# Shaping a minibinder against an RNA 2',3'-cyclic phosphodiesterase

The target is an RNA 2',3'-cyclic phosphodiesterase from Bacteroidota, possibly one domain of the full protein.

Target sequence: MKRTFIAIPVAVSSEFYNFLSLLKEQLKGEAINWVDPSNLHLTVKFLGDTPDHLIAPVARLLGNTVSGFSQEQGWLRGLDYFSYKGNPSVLFARLEGLLLPEKIAAVLDAGLEELGFPMETRKFNAHLTLARIKFQKDKRGFSRLTDRYKEREIQPVSLEKVVFFESLLFPDGPVYKPITIVPLTSK

Starting binder: NDEEEALEMLESLVKRVKEGENGKTASEIREFFAKYFFDDEEEIDAVRKFTDDEVLRLFKRYFLK

The two are predicted to dock like this:
């Protein structure tokens, strides 16, 4: 078994690194699981527990799917959060101007269902997860933060490849190990 | 409640790690990670298999930088 997901890596600027450090200071003292900036990505499909015999079939499906799609440009703009049972749980930056991730996800879902992975039933939401939290000391901290930055223009982004990742936790933090890297073609 | 327990435990652990305490600190950090911080069973299983030094290193990475 490997814990796996399919995602588009998102390169961020040094200015965004500084912005993340600012956010971390404003939320210091909370039990927040911050994503390392080198691991920032747009999730296309989370697979979770993946039997070893399905690794090669998923990799082939990804290669076949992605070959039909081209590079796309978009924007990181604004912060927001998702809630679970009324409590903020995921802090994210919005990804705007992108059509490709939803299209790729839809094609992959059909093939992944044939391999035994559940189809996604929720509407696709292109976003860049920055942090997760289960409990918070300041109940309004996330909403004040996201209200302050909800219209912040952050940076352009380029979608250049789709990657099948293994997710591993080491003492130095999570590592996303590429199983297969599939470049998107230029138009 | 779980929220008050999680934050109280985190505050205590941060103080003890900063002070260099080593007694049962690593085992309590494993419990904190498993119960309050990670949701995924594979991450929880990984943390439970870490040595004392490894779990302290992960804790410092998240909370003491």
């Amino acid at each position: 078994m490997k814990r796996t997901f399919i995602a588009i890596p998102v390169a961020v600027s040094s200015e965004f690194y500084n912005f993340l450090s600012l956010l971390k200071e404003q939320l210091k003292g909370e039990a927040i699981n911050w994503v390392d900036p080198s691991n920032l990505h747009l999730t296309v499909k989370f697979l979770g527990d993946t039997p070893d015999h399905l690794i090669a079939p998923v990799a082939r499906l990804l290669g076949n799917t992605v070959s039909g799609f081209s590079q796309e440009q978009g924007w990181l703009r604004g912060l927001d959060y998702f809630s679970y049972k009324g409590n903020p749980s995921v802090l994210f930056a919005r990804l705007e101007g992108l059509l490709l991730p939803e299209k790729i996800a839809a094609v992959l879902d059909a093939g992944l269902e044939e391999l035994g992975f559940p189809m996604e039933t929720r509407k696709f939401n292109a976003h860049l997860t920055l942090a997760r939290i289960k409990f918070q000391k300041d109940k309004r901290g996330f909403s004040r933060l996201t209200d302050r930055y909800k219209e912040r223009e952050i940076q352009p982004v380029s979608l250049e490849k789709v990657v099948f990742f293994e997710s591993l936790l080491f003492p130095d933090g999570p590592v996303y190990k590429p199983i297969t890297i599939v470049p998107l073609t230029s138009k | 409640n779980d929220e008050e327990e999680a934050l109280e435990m985190l505050e205590s652990l941060v103080k003890r790690v900063k002070e260099g305490e080593n007694g049962k600190t690593a085992s309590e950090i494993r419990e904190f990670f498993a119960k309050y911080f990670f949701d995924d069973e594979e991450e929880i299983d990984a943390v439970r298999k870490f040595t004392d030094d490894e779990v302290l290193r992960l804790f410092k990475r998240y909370f003491l930088k």

The site includes a stretch of the target from Ala31 to Asp36, a lysine-rich segment surrounding Phe135, and a largely looped run from Leu169 to Pro174. The target's Arg3 and Asp49 add further charges. Facing them is a four-helix binder of 65 residues.

Every binding verdict here rests on an assessment of predicted structures, so structures and outcomes alike are computed, not measured. Each round changes the best design so far, the incumbent, and is judged against it.

## Round 1

The binder takes tyrosine in place of Phe37, histidine in place of Asp40 and leucine in place of Arg57. The predicted outcome is a large loss, with no reliable placement on the target.

Phe37 normally rests against the target's Ala31, Ile32 and Asn33, while Asp40 and Arg57 form salt bridges with its Arg3 and Asp172. Removing both charges may be costly, but no single change can be blamed.

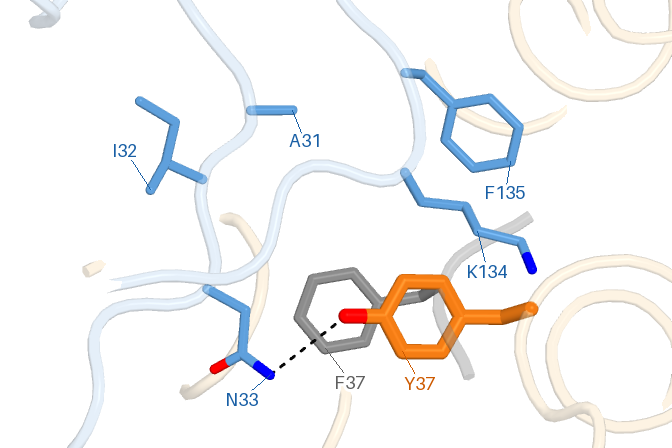
Tyrosine (orange) in place of Phe37 (gray), with the target's Ala31 to Asn33, Lys134 and Phe135 in blue. Each close-up shows one of several predicted models, with close polar atoms joined by dashes; the text goes by what most predictions agree on, which may be fewer bonds.

## Round 2

Tryptophan in place of Asp2, aspartate in place of Glu43 and lysine in place of Arg57 together improve predicted binding.

In helix 1, Trp2 keeps contact with the target's Phe135 and also reaches Lys134. In helix 3, Asp43 stays against the target's Leu169 and gains a salt bridge to Arg3. In helix 4, Lys57 preserves the bridge to Asp172 and adds contact with Pro171. Any of these could contribute, and all three pass into the new incumbent.

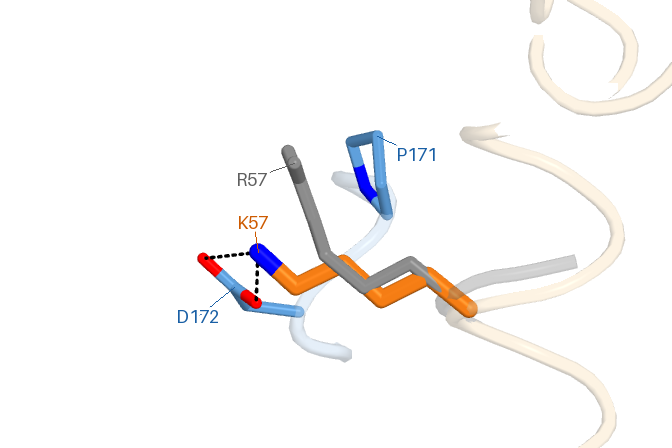
Lysine in place of Arg57, beside the target's Pro171 and Asp172.

## Round 3

The variant with glutamine in place of Glu54 and glutamate in place of Arg61 probably binds far less strongly; the prediction cannot settle on a pose.

In the incumbent, Glu54 touches the target's Pro171. Arg61 pairs with its Asp36, hydrogen-bonds to the Asp172 backbone and lies along Asp172 and Gly173. Glutamate between two target aspartates would plausibly be repelled, though Gln54 may share responsibility.

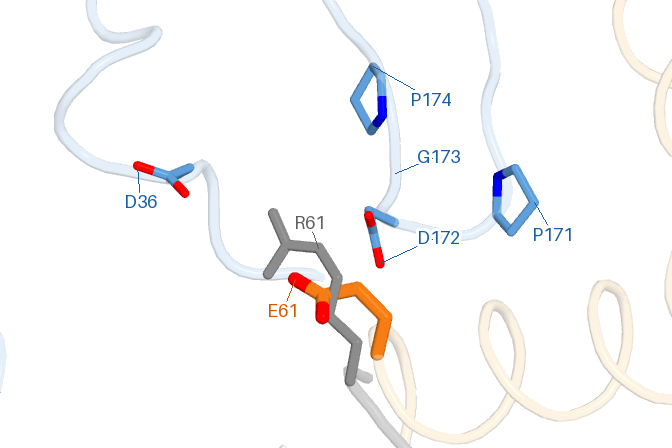
Glutamate in place of Arg61, near the target's Asp36 and Pro171 to Pro174.

## Round 4

Against the target, the variant with proline in place of Glu3 is predicted to perform far worse than the incumbent, and its position is uncertain.

Glu3 leans on the target's Phe135 and forms a salt bridge with Lys139. Proline has no charge to offer and may also distort the start of helix 1.

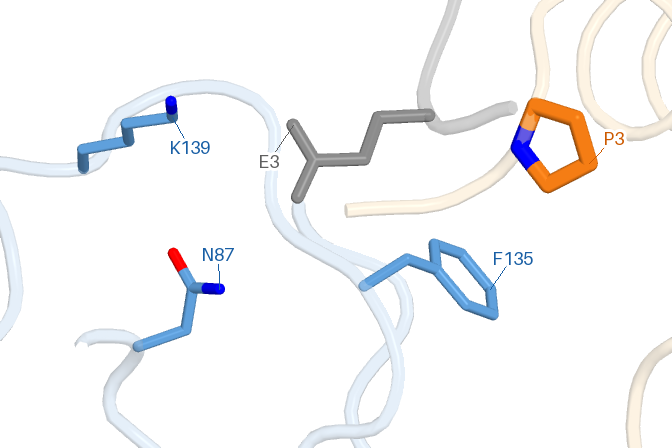
Proline in place of Glu3, near the target's Phe135 and Lys139.

## Round 5

With methionine in place of Asp40, predicted binding weakens.

This loop residue still touches the target's Arg3, but the salt bridge disappears. A negative charge seems to suit the arginine better than a neutral, greasy side chain does.

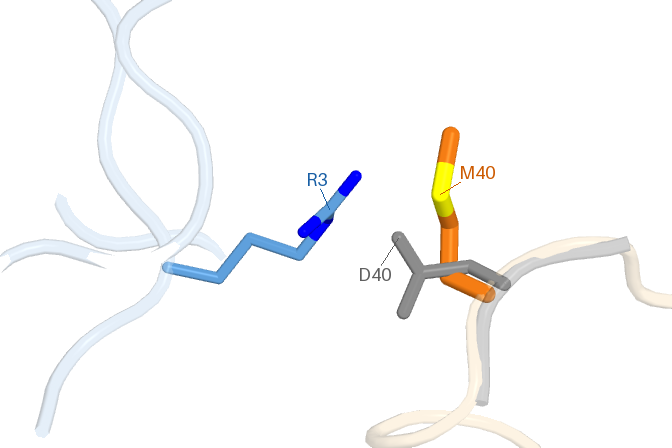
Methionine in place of Asp40, beside the target's Arg3.

## Round 6

If the binder acquires tyrosine in place of Arg61, the complex is expected to be more stable.

Tyrosine gives up the salt bridge to the target's Asp36 and the hydrogen bond to the Asp172 backbone. It keeps contact with Asp172 and Gly173 and extends to Pro174. Elsewhere, the binder's Phe37 loses touch with Ile32, and its Tyr62 loses a hydrogen bond to Asn33. Aromatic rings sit well against glycine and proline, which may outweigh those losses. Tyr61 joins the incumbent.

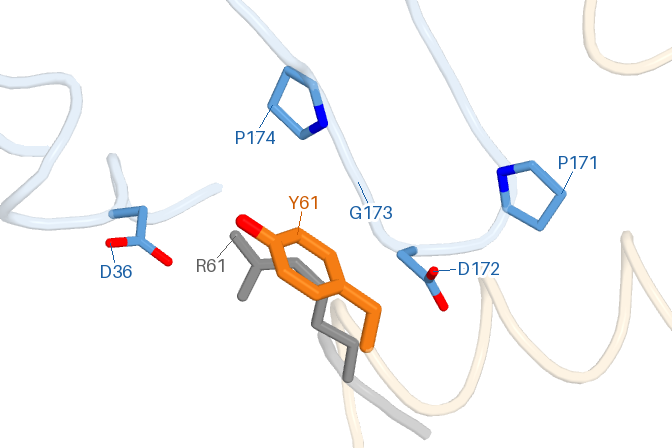
Tyrosine in place of Arg61, with the target's Asp36 and Pro171 to Pro174.

## Round 7

The binder takes tyrosine in place of Glu54, glutamate in place of Lys57 and isoleucine in place of Leu58. The computed outcome is a heavy loss, without a dependable pose.

All three original helix 4 residues touch the target's Pro171. Leu58 also meets Leu169 and makes a backbone hydrogen bond with Pro171. Glu57 would turn an attraction to Asp172 into repulsion, and the other changes may disturb the fit around the proline.

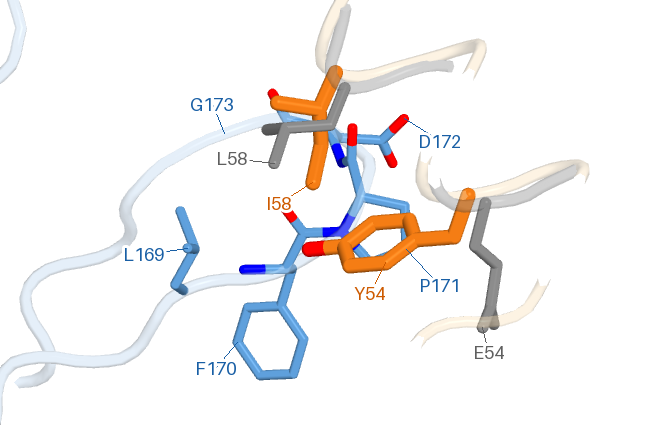
Isoleucine in place of Leu58 and tyrosine in place of Glu54, overlaid on the incumbent's pose beside the target's Leu169 to Gly173.

## Round 8

Serine in place of Glu42 has no appreciable effect on predicted binding.

Glu42, in helix 3, sits near the like charge of the target's Asp49. Serine removes that pairing but only grazes Arg3 and Asp49. The apparent repulsion seems to cost little, and the incumbent keeps Glu42.

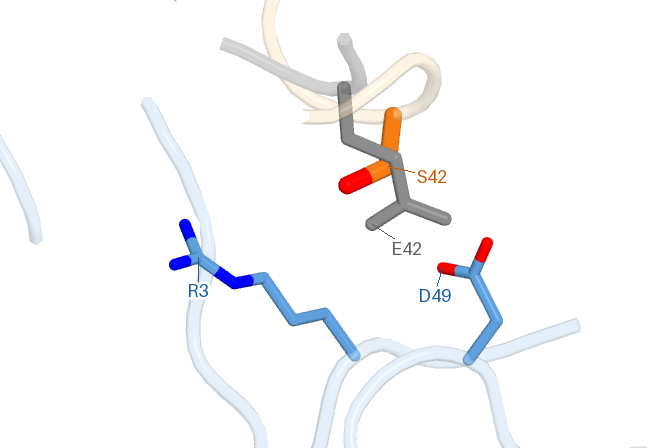
Serine in place of Glu42, near the target's Arg3 and Asp49.

## Round 9

The variant with arginine in place of Glu3, leucine in place of Asp43 and aspartate in place of Phe50 probably binds much less strongly, and no trustworthy complex emerges.

Each change is suspect. The first brings positive charge toward the target's Lys139, and the second removes a salt bridge to its Arg3. The third puts a charge where a ring covers the target's nonpolar Leu169, Phe170 and Pro171.

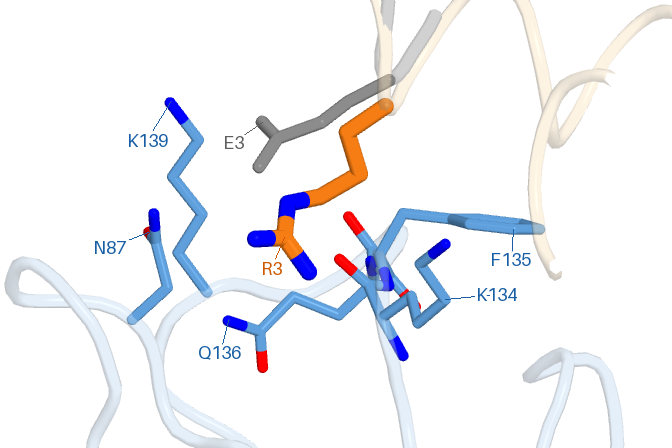
Arginine in place of Glu3, overlaid on the incumbent's pose near the target's Phe135 and Lys139.

## Round 10

The variant with tryptophan in place of Phe37 and aspartate in place of Glu42 is predicted to outperform the incumbent.

By now Phe37, in helix 2, touches only the target's Asn33. The larger Trp37 spans Ala31, Ile32, Asn33, Lys134 and Phe135, and adds a hydrogen bond to Lys134 that involves the backbone. Meanwhile the binder's Leu10 and Phe63 lose their contacts with Ala31, and Asp42 remains near the target's Asp49. The contacts point toward tryptophan, although its effect is not isolated. Both changes carry forward.

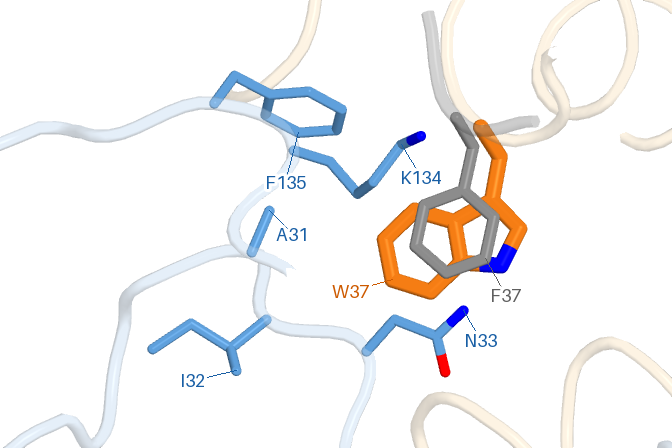
Tryptophan in place of Phe37, with the target's Ala31 to Asn33, Lys134 and Phe135.

## Round 11

With phenylalanine in place of Tyr36, tyrosine in place of Phe50 and tyrosine in place of Leu58, predicted binding weakens sharply and the pose becomes uncertain.

Tyr36 ordinarily meets the target's Phe135, while Phe50 and Leu58 share its Leu169 and Pro171. Two tyrosines might crowd that nonpolar patch or bury unpaired hydroxyls, but the cause is unresolved.

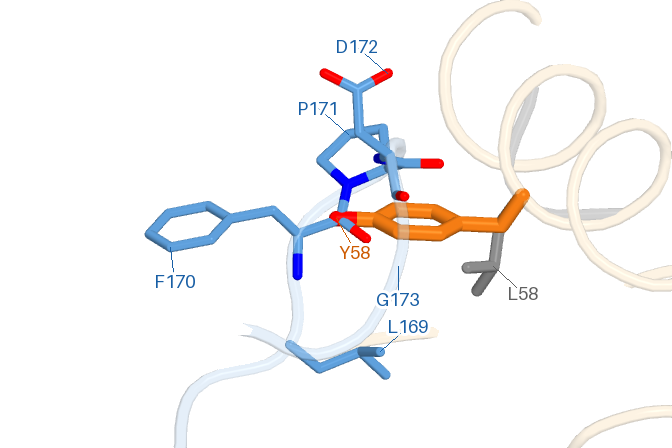
Tyrosine in place of Leu58, overlaid on the incumbent's pose beside the target's Leu169 to Gly173.

## Round 12

Given proline in place of Glu3 and tryptophan in place of Phe50, the complex is expected to be less stable.

Trp50 keeps the contacts with the target's Leu169, Phe170 and Pro171. Pro3 makes no lasting contact, forfeiting Phe135 and the bridge to Lys139. The binder's Trp2 gains Ala31 and Lys134, but its Ala6, Phe32 and Tyr36 all lose Phe135. As in round 4, proline is a likely culprit, though the setback here is smaller.

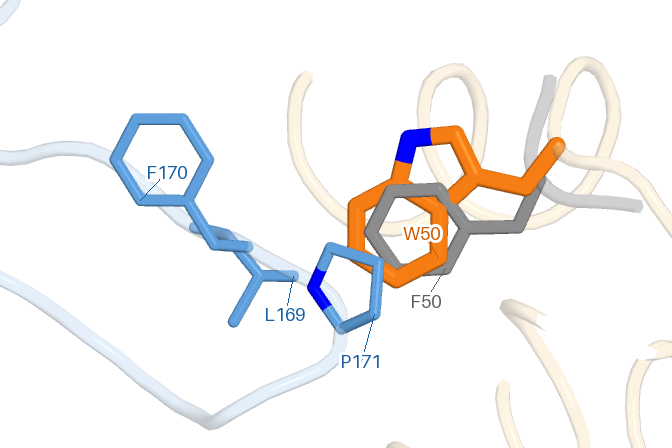
Tryptophan in place of Phe50, against the target's Leu169, Phe170 and Pro171.

## Round 13

The binder takes methionine in place of Glu11, tyrosine in place of Phe50 and histidine in place of Tyr62. The modelled outcome is a large loss, with no credible docking position.

Methionine cannot keep Glu11's salt bridge to the target's Lys137, and histidine offers Asn33 a smaller ring. Tyr50 again accompanies a steep drop, but always alongside other changes, so its role is unclear.

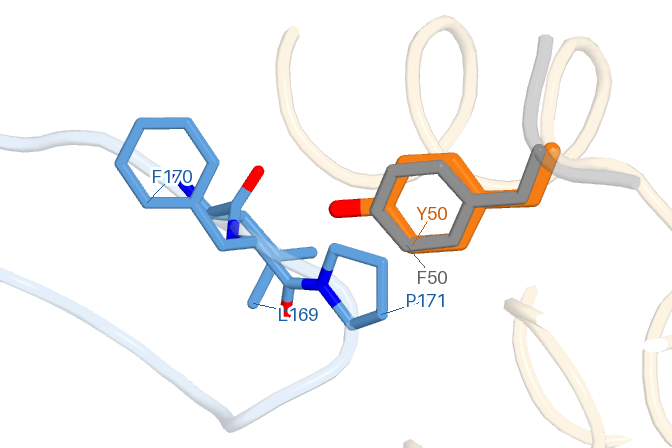
Tyrosine in place of Phe50, overlaid on the incumbent's pose at the target's Leu169, Phe170 and Pro171.

## Round 14

Tryptophan in place of Ala6, glutamate in place of Leu7 and tyrosine in place of Asp43 together weaken predicted binding.

Trp6 adds the target's Ala31 to its Phe135 contact. Glu7 gains a salt bridge to Lys137 but gives up Phe135 and Gln136. Tyr43 stays on Leu169 and trades the Arg3 bridge for a hydrogen bond to Ser167 and contact with Pro174. The binder's Phe32 and Tyr36 lose Phe135, and Trp37 loses Ala31. The new contacts may not repay the looser enclosure of Phe135.

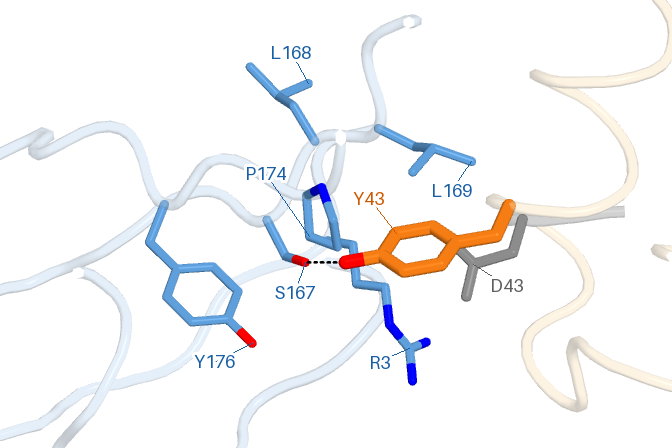
Tyrosine in place of Asp43, near the target's Arg3, Ser167, Leu169 and Pro174.

## Round 15

The variant with glutamate in place of Asp40 probably binds about as strongly as the incumbent.

Like methionine in round 5, glutamate touches the target's Arg3 without a salt bridge, yet it carries no evident penalty. This suggests that nearby negative charge matters more than the exact pairing. Asp40 stays.

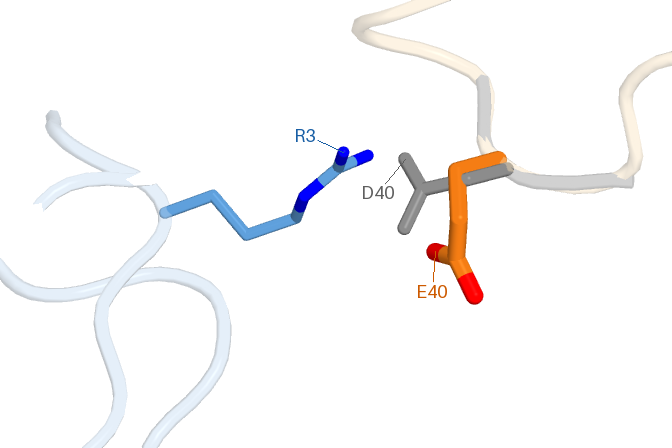
Glutamate in place of Asp40, beside the target's Arg3.

## Round 16

The variant with methionine in place of Leu10, asparagine in place of Asp39 and phenylalanine in place of Tyr61 is predicted to fare far worse than the incumbent.

Met10 firms up a marginal contact with the target's Ala31, and Phe61 retains Asp172, Gly173 and Pro174. Asn39, in a loop, loses the salt bridge to Lys134 and merely brushes it. That is the clearest casualty, but the contacts do not fully explain so large a drop.

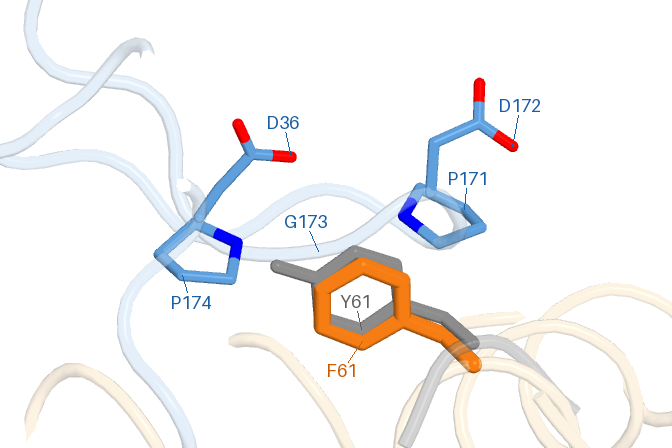
Phenylalanine in place of Tyr61, with the target's Asp36 and Pro171 to Pro174.

## Round 17

With glutamine in place of Tyr61 and phenylalanine in place of Tyr62, predicted binding falls steeply, and the binder cannot be placed with confidence.

Glutamine removes the ring lying along the target's Asp172 to Pro174 without restoring arginine's charge. Phenylalanine removes a hydroxyl from the residue touching Asn33. Either could matter.

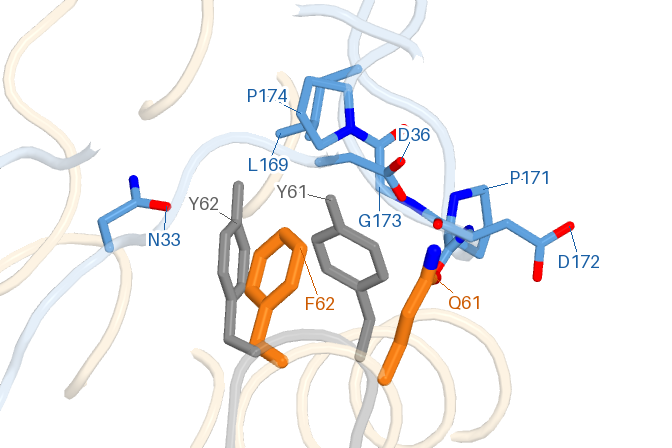
Glutamine in place of Tyr61 and phenylalanine in place of Tyr62, overlaid on the incumbent's pose near the target's Asn33 and Asp172 to Pro174.

## Round 18

If the binder acquires tryptophan in place of Tyr36, leucine in place of Asp43 and arginine in place of Tyr61, the complex is expected to be much less stable, with no well-defined pose.

Trp36 may crowd the target's Phe135, Leu43 cannot pair with its Arg3, and Arg61 undoes round 6. Because earlier designs dock with Arg61, that reversal alone seems unlikely to explain the collapse.

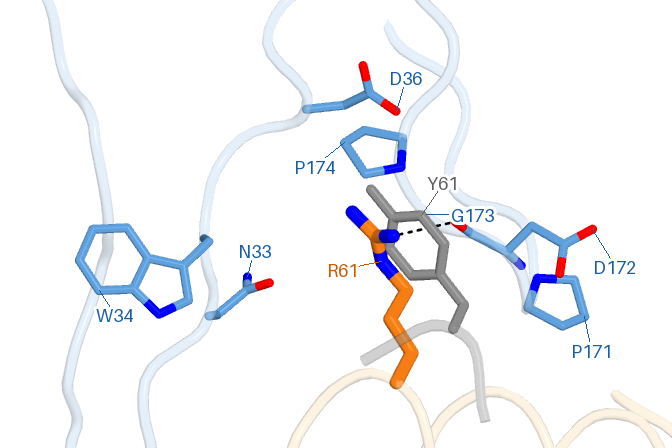
Arginine in place of Tyr61, near the target's Asp36 and Pro171 to Pro174.

## The resulting design

The overall best is the design from round 10, carrying Trp2, Trp37, Asp42, Asp43, Lys57 and Tyr61. It is predicted to bind far better than the starting binder, through a confidently modelled interface.

Final sequence: NWEEEALEMLESLVKRVKEGENGKTASEIREFFAKYWFDDEDDIDAVRKFTDDEVLKLFKYYFLK

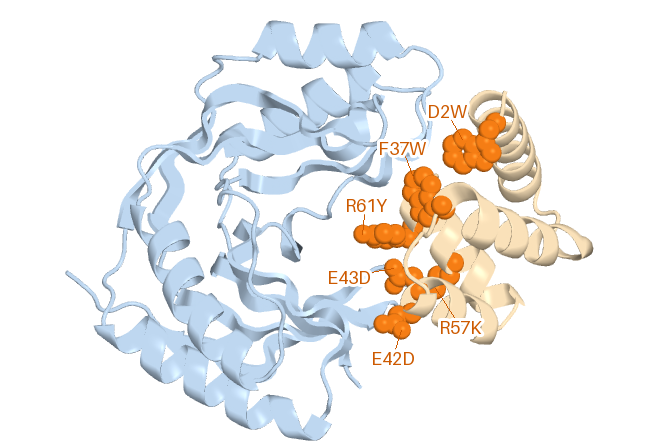
The whole final complex, with the target pale blue, the binder pale orange and side chains that differ from the start as orange spheres.

## What this target wants from a binder

The predictions favor covering two largely nonpolar patches. The target's Phe135 is enclosed by the binder's Trp2, Glu3, Ala6, Leu7, Phe32, Tyr36 and Trp37, with that last large ring also reaching Ala31 to Asn33. The target's Leu169 to Pro174 receives the binder's Phe38, Ala46, Phe50, Leu58 and Tyr61. Tyrosine at 61 is the only improvement traced to a single change.

Around these patches, the predictions favor complementary charges. Acidic binder residues at 3, 11 and 39 face the target's Lys139, Lys137 and Lys134, respectively. Those at 40 and 43 face its Arg3, while lysine at 57 pairs with its Asp172. Position 40 accepts either acid, and position 42 appears tolerant.

The clearest changes to avoid are proline at 3 and methionine in place of the acid at 40. Evidence from combined changes also argues against acids at 50, 57 or 61, removing the charge at 39 or 43, and added bulk that displaces the residues around the target's Phe135.